The binder covered a patch of strands and adjoining loops on the C1q-related factor-like protein from Ovalentaria incertae sedis, where exposed hydrophobic side chains lay among polar and charged ones. The binder was a nanobody, numbered here sequentially along its chain rather than by an antibody scheme.

Target sequence: MNFYVAFFTLLFCGLTLAQYTNGTYESEDSQAQSCHPDMCQLMKDFDVMKENQEDMKTRLKNCENHMLKLKKVAPRVVFSAKTNASAAIGPYNKDTILVYGKVITNMGNAYNPDTGIFTAPVTGTYYFTFFYHAGGEQWSHLSLIKNSEIILDSSDHRTADDEADNGGNAVFLQLQRGDLVFVRLRASTHVWGEGYGTSFSGFLLDYD

Starting nanobody: EVQLVESGGGLVQAGGSLRLSCVASGINPSLFAGAWYRQPPGNERDWVATIIDDILNYADSVKGRFTVSRDNAKNTLYLQMNSLEPEDTATYYCWDHWSDIWGQGTLVTVSS

A model of the two together, with the target as the first chain:
């Protein structure tokens, strides 16, 4: 039941007001200035209705303009990507940018699947998640990096029983246009790629 | 404004090595988020390597053979290319991710 407020708002903005204004009597001007008490009250009531109609027209126009801003001006920036088909990624002898080369979605083209780097196309608040599958006998250590700053870590240590785990993290993050966000694989650690849900996703929640 | 100048290209036999340099100049030059691309003759520009701060990665075709590095004191980005193959023949470009500025390129030719 998700048509409650949003659906009612659309009906209020469009259909209900149109039915109310579909009468032709509103185009007729009353010219009588001296009137019987009953007719004076009707003319007052008509004036109030005209004022309400104008107020409703203004609110409808503002609502329509806000909807157009939400649809046309707000950039769509959404990506999800997973690693290419590979059983394991790493270990490497240096910290490495983890490239999620298989694009699921990349609206706005802010994620580069060659380099693994997301670049904020506008200043605003963004949401990011990353997930990984860790092999039981080697450590996994991923970090979400903004430019040079570590924003989040997630790690999984070795287990003696060779048990594998999933991990990840998520954050809302204020970015300036041009800020870089990417996932670092720590030197000497690994993640599993193929079929194990190692992914990176994000979207623009609200722009400034 | 930042300007990028690549150097170190040339002719080399297959199996050989070259080191490319990209020097950044101008006001507050930086190669903090630098990359190498290459354009083989008659083809489009391909990504080769990226380094952000000291975190890096490479295209699969060059992994293990090429090394990207940066010297902040000299504002210079390097690409060490080892075990070169004829398929590595291209004009190599330095790119600064922050300014979106490209160098003019340096030609590498690998003979068989």
């Amino acid at each position: 039941m998700n048509f409650y407020v949003a659906f009612f708002t659309l009906l209020f903005c469009g259909l209900t007001l149109a039915q109310y204004t579909n009468g032709t009597y509103e185009s007729e001007d009353s010219q009588a200035q001296s009137c019987h008490p009953d007719m004076c009250q009707l003319m007052k009531d008509f004036d109030v209705m005209k004022e309400n109609q104008e107020d409703m027209k203004t609110r409808l126009k503002n609502c329509e303009n806000h909807m157009l801003k939400l649809k046309k001006v707000a950039p769509r920036v959404v990506f999800s990507a997973k690693t290419n088909a590979s059983a394991a990624i790493g270990p490497y002898n240096k910290d490495t940018i983890l490239v999620y080369g298989k694009v699921i979605t990349n609206m706005g083209n802010a994620y580069n699947p060659d380099t693994g780097i997301f670049t904020a196309p506008v200043t605003g608040t963004y949401y990011f998640t990353f997930f990984y599958h860790a092999g039981g006998e080697q450590w996994s250590h991923l970090s979400l990096i903004k430019n040079s700053e570590i924003i989040l870590d997630s790690s999984d240590h070795r287990t003696a029983d060779d048990e594998a785990d999933n991990g990840g993290n998520a954050v809302f993050l204020q970015l300036q246009r041009g800020d870089l966000v990417f996932v670092r694989l720590r030197a000497s650690t690994h993640v599993w790629g193929e079929g194990y849900g190692t992914s990176f996703s994000g979207f623009l929640l609200d722009y400034d | 404004e930042v300007q990028l100048v690549e150097s170190g290209g040339g002719l080399v036999q297959a199996g050989g090595s070259l080191r490319l340099s990209c020097v950044a100049s101008g006001i507050n030059p930086s190669l903090f988020a630098g990359a190498w691309y290459r354009q083989p003759p008659g083809n489009e520009r391909d990504w080769v390597a990226t380094i952000i701060d000291d975190i890096l990665n490479y295209a699969d075709s060059v992994k293990g053979r090429f090394t990207v590095s940066r010297d902040n004191a000299k504002n210079t980005l390097y690409l060490q290319m080892n075990s070169l193959e004829p398929e590595d023949t291209a004009t190599y470009y330095c790119w600064d991710h922050w300014s979106d500025i490209w160098g003019q390129g340096t030609l590498v030719t690998v003979s068989s």

Every structure and binding outcome here was computed, not measured.

At the start, the binder's CDR2 loop placed I52 against target I97, I117, L180 and F182, and I55 against target T96, I97, F182 and R184, while its N57 hydrogen-bonded to the backbone of target I97. In CDR3, H97 met target L180 and W98 met target G178. F32 in CDR1 touched target N147 and S148, and framework W47 rested on target D114 and T115. Each step mutated the best design so far.

## Step 1: D100Y

The predicted change in binding for D100Y was an increase. In CDR3, the aspartate had made no lasting contact, whereas the tyrosine lay against target T119, probably helping by covering more surface. Binder D53 also gained a hydrogen bond to target S148, which binder F32 stopped touching. The mutation was kept.

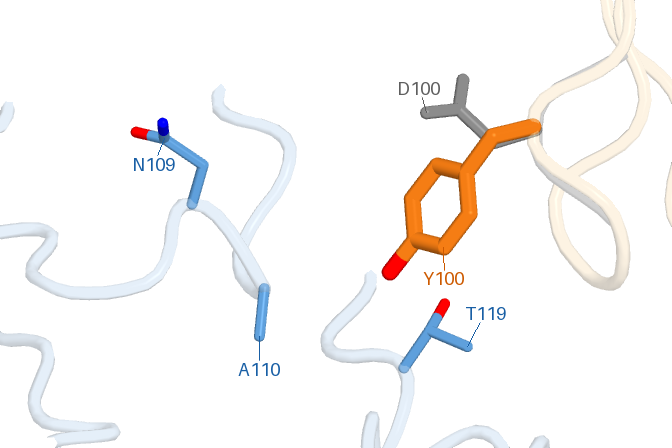
D100Y near target N109, A110 and T119, with the old binder laid onto the new pose, the old side chain gray, the new one orange and target residues blue. Dashes in these pictures mark polar contacts in a single prediction; only those that persist from model to model count as bonds in the text.

## Step 2: I55N+W95H+W98N

Introducing I55N+W95H+W98N gave a large decline in predicted binding. The variant could not be placed reliably, so its contacts were unknown. Binder I55 had sat by target I97 and F182, W95 by target N112, and W98 by target G178 and L180. Making all three more polar plausibly removed useful hydrophobic surface.

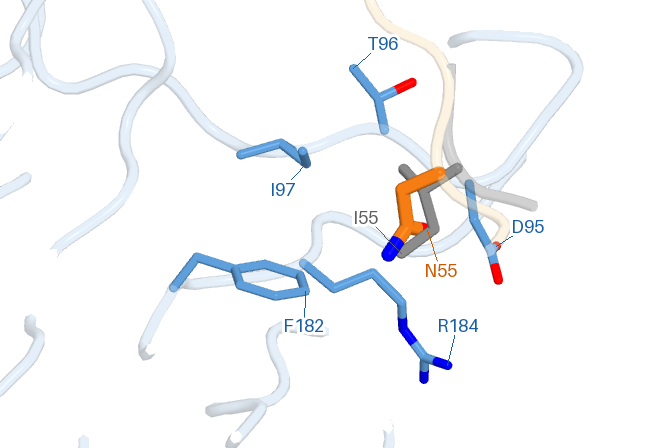
I55N, laid onto the earlier pose, near target I97, F182 and R184.

## Step 3: N57Q

Carrying N57Q, the binder was predicted to bind far worse than the best design so far. Glutamine preserved the hydrogen bond to the target I97 backbone, and binder A33 gained contact with target L180, but binder I55 lost target T96 and R184. In this version of CDR2, the longer side chain may have displaced its neighbor.

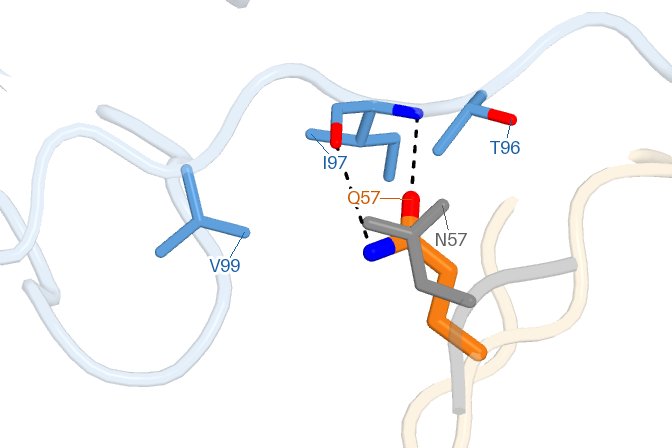
N57Q beside target T96, I97 and V99.

## Step 4: A35P+I52E+L56R

For A35P+I52E+L56R, the computed change in binding was a large decrease, and no dependable pose emerged. Binder A35 had only grazed target T115, and binder L56 had no stable contact. Replacing binder I52 put a charge where a hydrocarbon had met target I97, I117, L180 and F182, a likely cost, though proline could also have disturbed the fold.

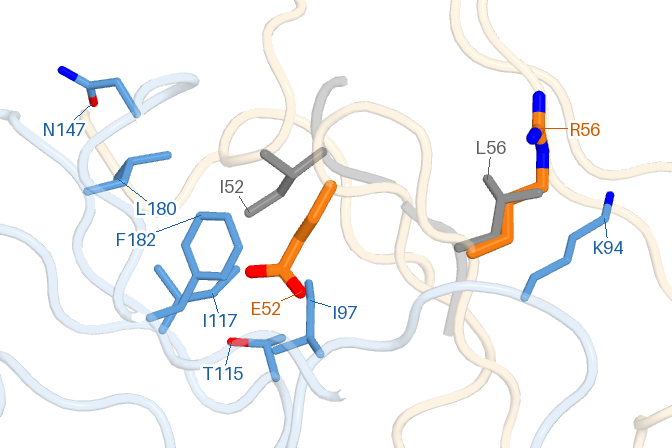
I52E+L56R, laid onto the earlier pose, near target K94, I97, I117 and F182.

## Step 5: A35R+I55P+Y100I

Introducing A35R+I55P+Y100I brought a steep decline in predicted binding and left the pose uncertain. It replaced the binder side chains that had met target F182 and T119, and put a bulky charge near target T115. Any of these could have contributed.

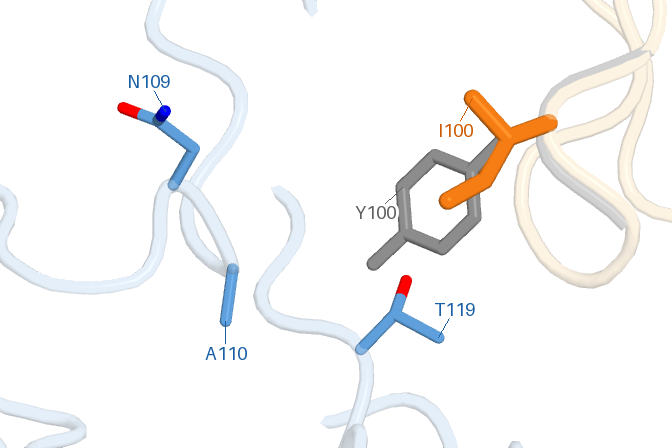
Y100I, laid onto the earlier pose, near target N109, A110 and T119.

## Step 6: D53M+N57Y+H97R

With D53M+N57Y+H97R, the binder was expected to bind far worse than the best design so far. The original residues had hydrogen-bonded to target S148, the I97 backbone and T115, respectively. Larger replacements may have fitted these polar sites poorly, but there was no trustworthy pose to check.

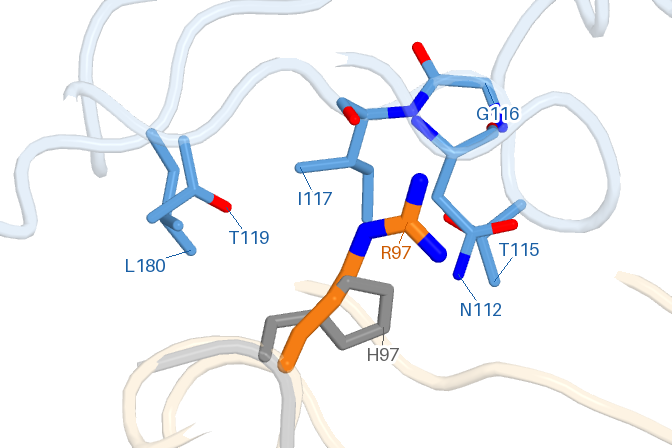
H97R, laid onto the earlier pose, near target T115, I117 and T119.

## Step 7: I52N+N57L+H97N

The predicted effect of I52N+N57L+H97N was a large decrease in binding, without a credible pose. Binder position 52 became polar opposite hydrophobic target residues, 57 lost its hydrogen-bonding amide, and 97 lost the ring that had met target T115 and I117. Their separate costs were unknown.

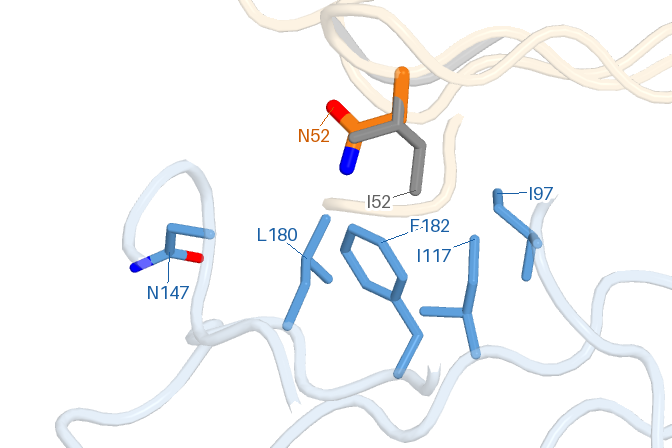
I52N, laid onto the earlier pose, near target I97, I117, L180 and F182.

## Step 8: I55F

Introducing I55F produced a decline in predicted binding. Phenylalanine retained target T96, I97, F182 and R184 and also reached target D95. The contacts did not explain the decline: touching more of the target was no guarantee of improvement.

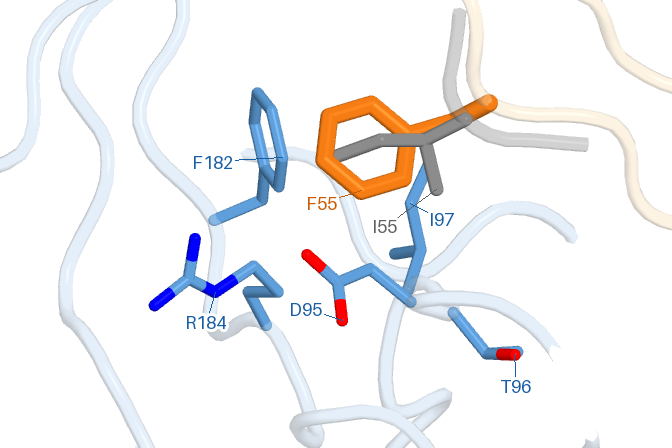
I55F among target D95, T96, I97, F182 and R184.

## Step 9: F32I+I55F+W98R

Carrying F32I+I55F+W98R, the binder was predicted to bind better than the best design so far, and all three mutations were kept. Binder F55 again reached target D95, R98 held target L180 but gave up G178, and binder position 32 had no stable contact before or after. Elsewhere, binder A33 gained target L180 and binder Y100 gained target P121, while binder Y37 drew back from target D114 and binder N57 lost its hold on target I97.

Since I55F alone had been unfavorable, the gain presumably depended on one or both accompanying mutations.

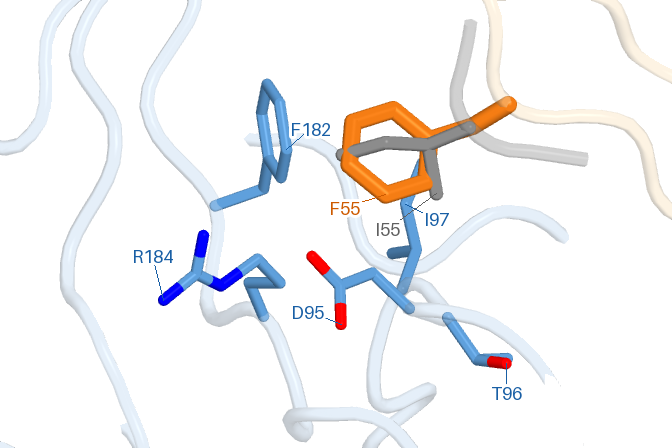
I55F beside target D95, T96, I97, F182 and R184.

## Step 10: D53R+R98G+Y100T

The modelled change in binding for D53R+R98G+Y100T was a decrease. Binder R53 touched target S148 without the former hydrogen bond, and binder G98 only brushed the surface. Binder T100 still met target T119 but lost tyrosine's hydrogen bond to that backbone and its reach to target P121. These losses may have added up.

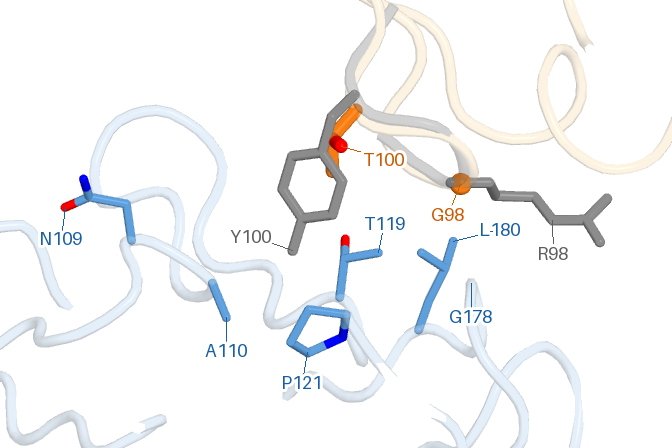
R98G+Y100T near target T119, P121, G178 and L180.

## Step 11: F55P+R98V+Y100D

Introducing F55P+R98V+Y100D led to a large decline in predicted binding. Binder P55 and D100 made no lasting contact, and V98 made only glancing ones. Hydrogen bonds from binder D53 and H97 to target S148 and T119 also disappeared. Binder Y37, N57 and W95 regained contacts, apparently too little to compensate.

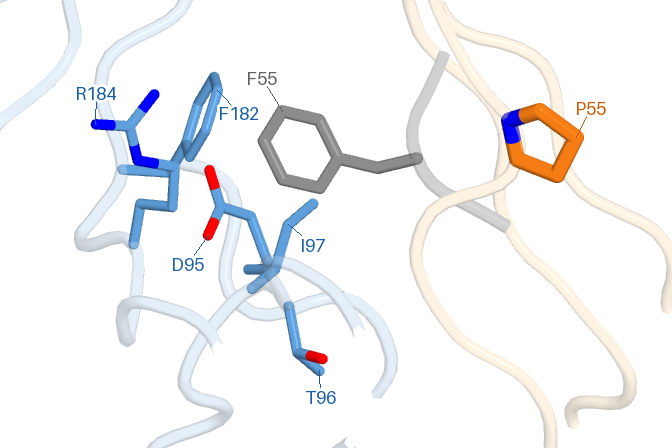
F55P near target I97, F182 and R184.

## Step 12: D53E+F55W+R98G

Bearing D53E+F55W+R98G, the binder was predicted to bind far worse than the best design so far. Binder E53 kept the hydrogen bond to target S148 and binder H97 gained target N112, but W55 lost target T96 and G98 lost target L180. Tryptophan may have been too bulky, or glycine too flexible; the modest contact changes hardly explained so large a drop.

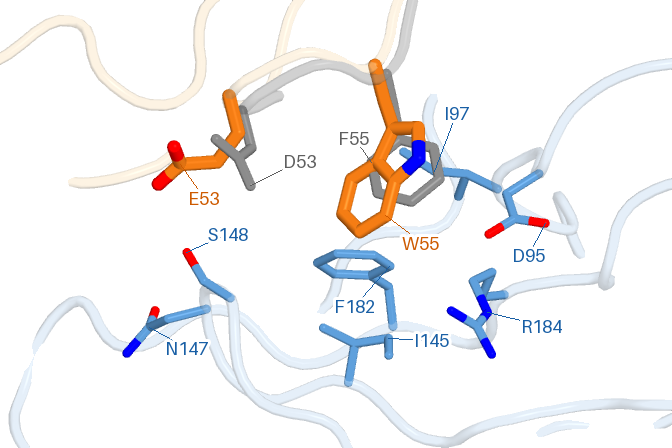
D53E+F55W near target D95, I97, S148 and F182.

## Step 13: G34A

The predicted change in binding for G34A was essentially none. Neither residue at this CDR1 position steadily touched the target, and the added methyl group seemed tolerated. It was not carried forward.

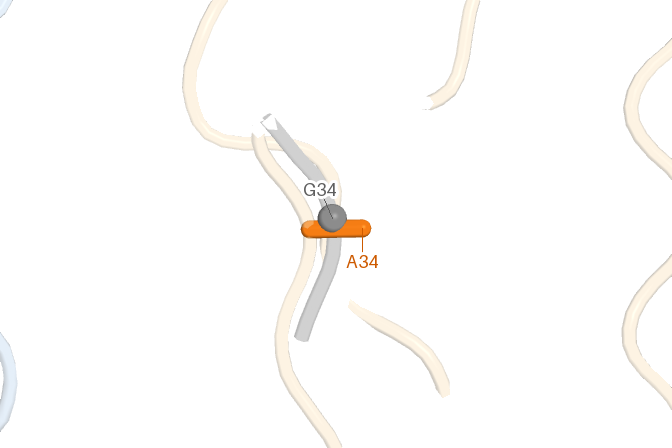
G34A, with no target residue close enough to draw.

## Step 14: I52F

Introducing I52F gave no real shift in predicted binding. Isoleucine had by now been touching target I97 and I117; phenylalanine met target I117, N147, L180 and F182, while binder A33 lost target L180. This looked like an even exchange of hydrophobic contacts, and isoleucine stayed.

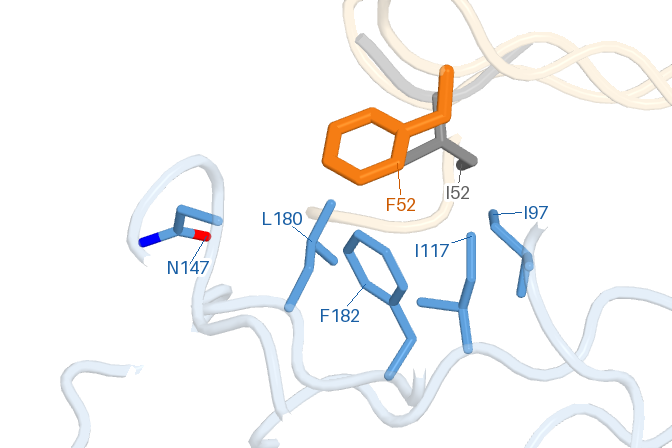
I52F among target I97, I117, N147, L180 and F182.

## Step 15: D53E+R98K+Y100D

Carrying D53E+R98K+Y100D, the binder was expected to bind worse than the best design so far. Binder K98 added a hydrogen bond to the target G178 backbone, but E53 only touched target S148, and D100 gave up target T119 and P121. Losing tyrosine was a plausible cause, given step 1.

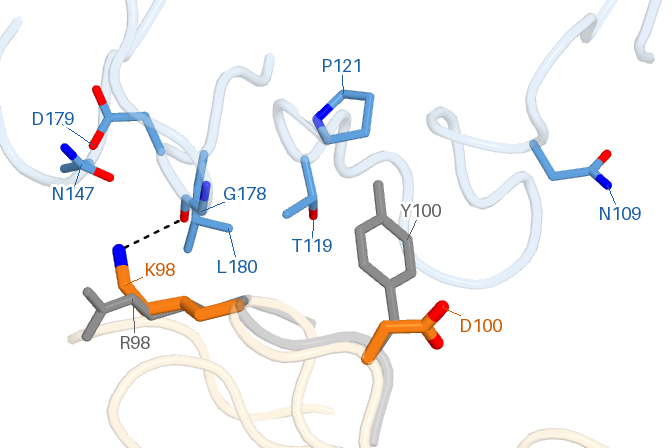
R98K+Y100D near target T119, P121, G178 and L180.

## Step 16: I52L+D53E+N57Q

For I52L+D53E+N57Q, the predicted change in binding was an increase, and all three were kept. Binder L52 added target F182 to I97 and I117, while binder E53 touched target S148 without the hydrogen bond. Binder N57 had merely grazed target V99, but glutamine met target T96 and I97 and hydrogen-bonded to the latter's backbone. Binder Y37 regained target D114, and binder A33 lost target L180.

N57Q had been very unfavorable in step 3, so its effect probably depended on neighbors such as binder L52 and F55.

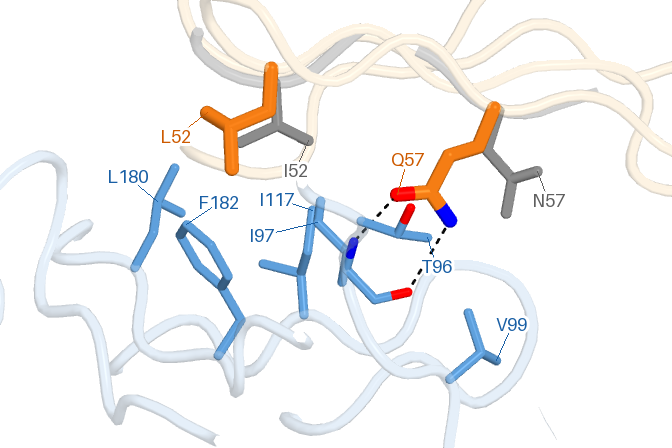
I52L+N57Q near target T96, I97, I117 and F182.

## The resulting design

Step 16 gave the best design overall, predicted to bind far better than the start, with a confidently modelled interface. It carried F32I+I52L+D53E+I55F+N57Q+W98R+D100Y.

Final nanobody: EVQLVESGGGLVQAGGSLRLSCVASGINPSLIAGAWYRQPPGNERDWVATILEDFLQYADSVKGRFTVSRDNAKNTLYLQMNSLEPEDTATYYCWDHRSYIWGQGTLVTVSS

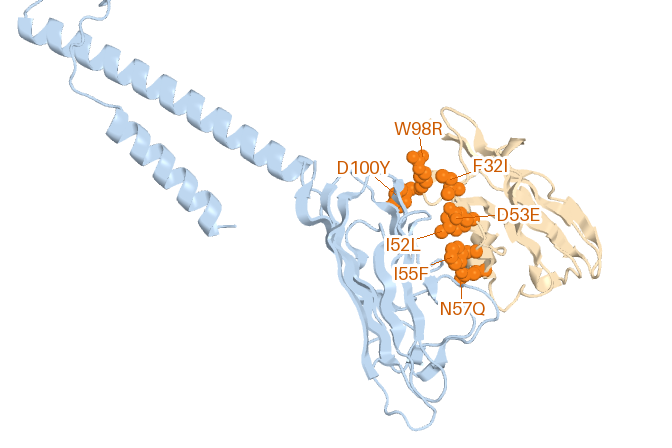
The whole final complex, with the target pale blue, the binder pale orange and side chains that differ from the start as orange spheres.

The predictions favored hydrophobic residues at binder positions 52 and 55, covering target I97, I117 and F182. Isoleucine, leucine and phenylalanine all appeared acceptable at 52, whereas phenylalanine at 55 and glutamine at 57 featured in gains only alongside other mutations. Tyrosine at binder position 100, against target T119, was the only mutation shown to improve predicted binding alone.

Around these, the favored design retained ring-bearing side chains on the polar surface: binder H97 hydrogen-bonded to target T115 and, through its backbone, T119, while binder Y37, W47 and W95 covered target N112 and D114. The predictions disfavored combinations that made binder 52 or 55 polar, put proline at 55 or glycine at 98, or replaced H97 or Y100, although each of these came with other mutations.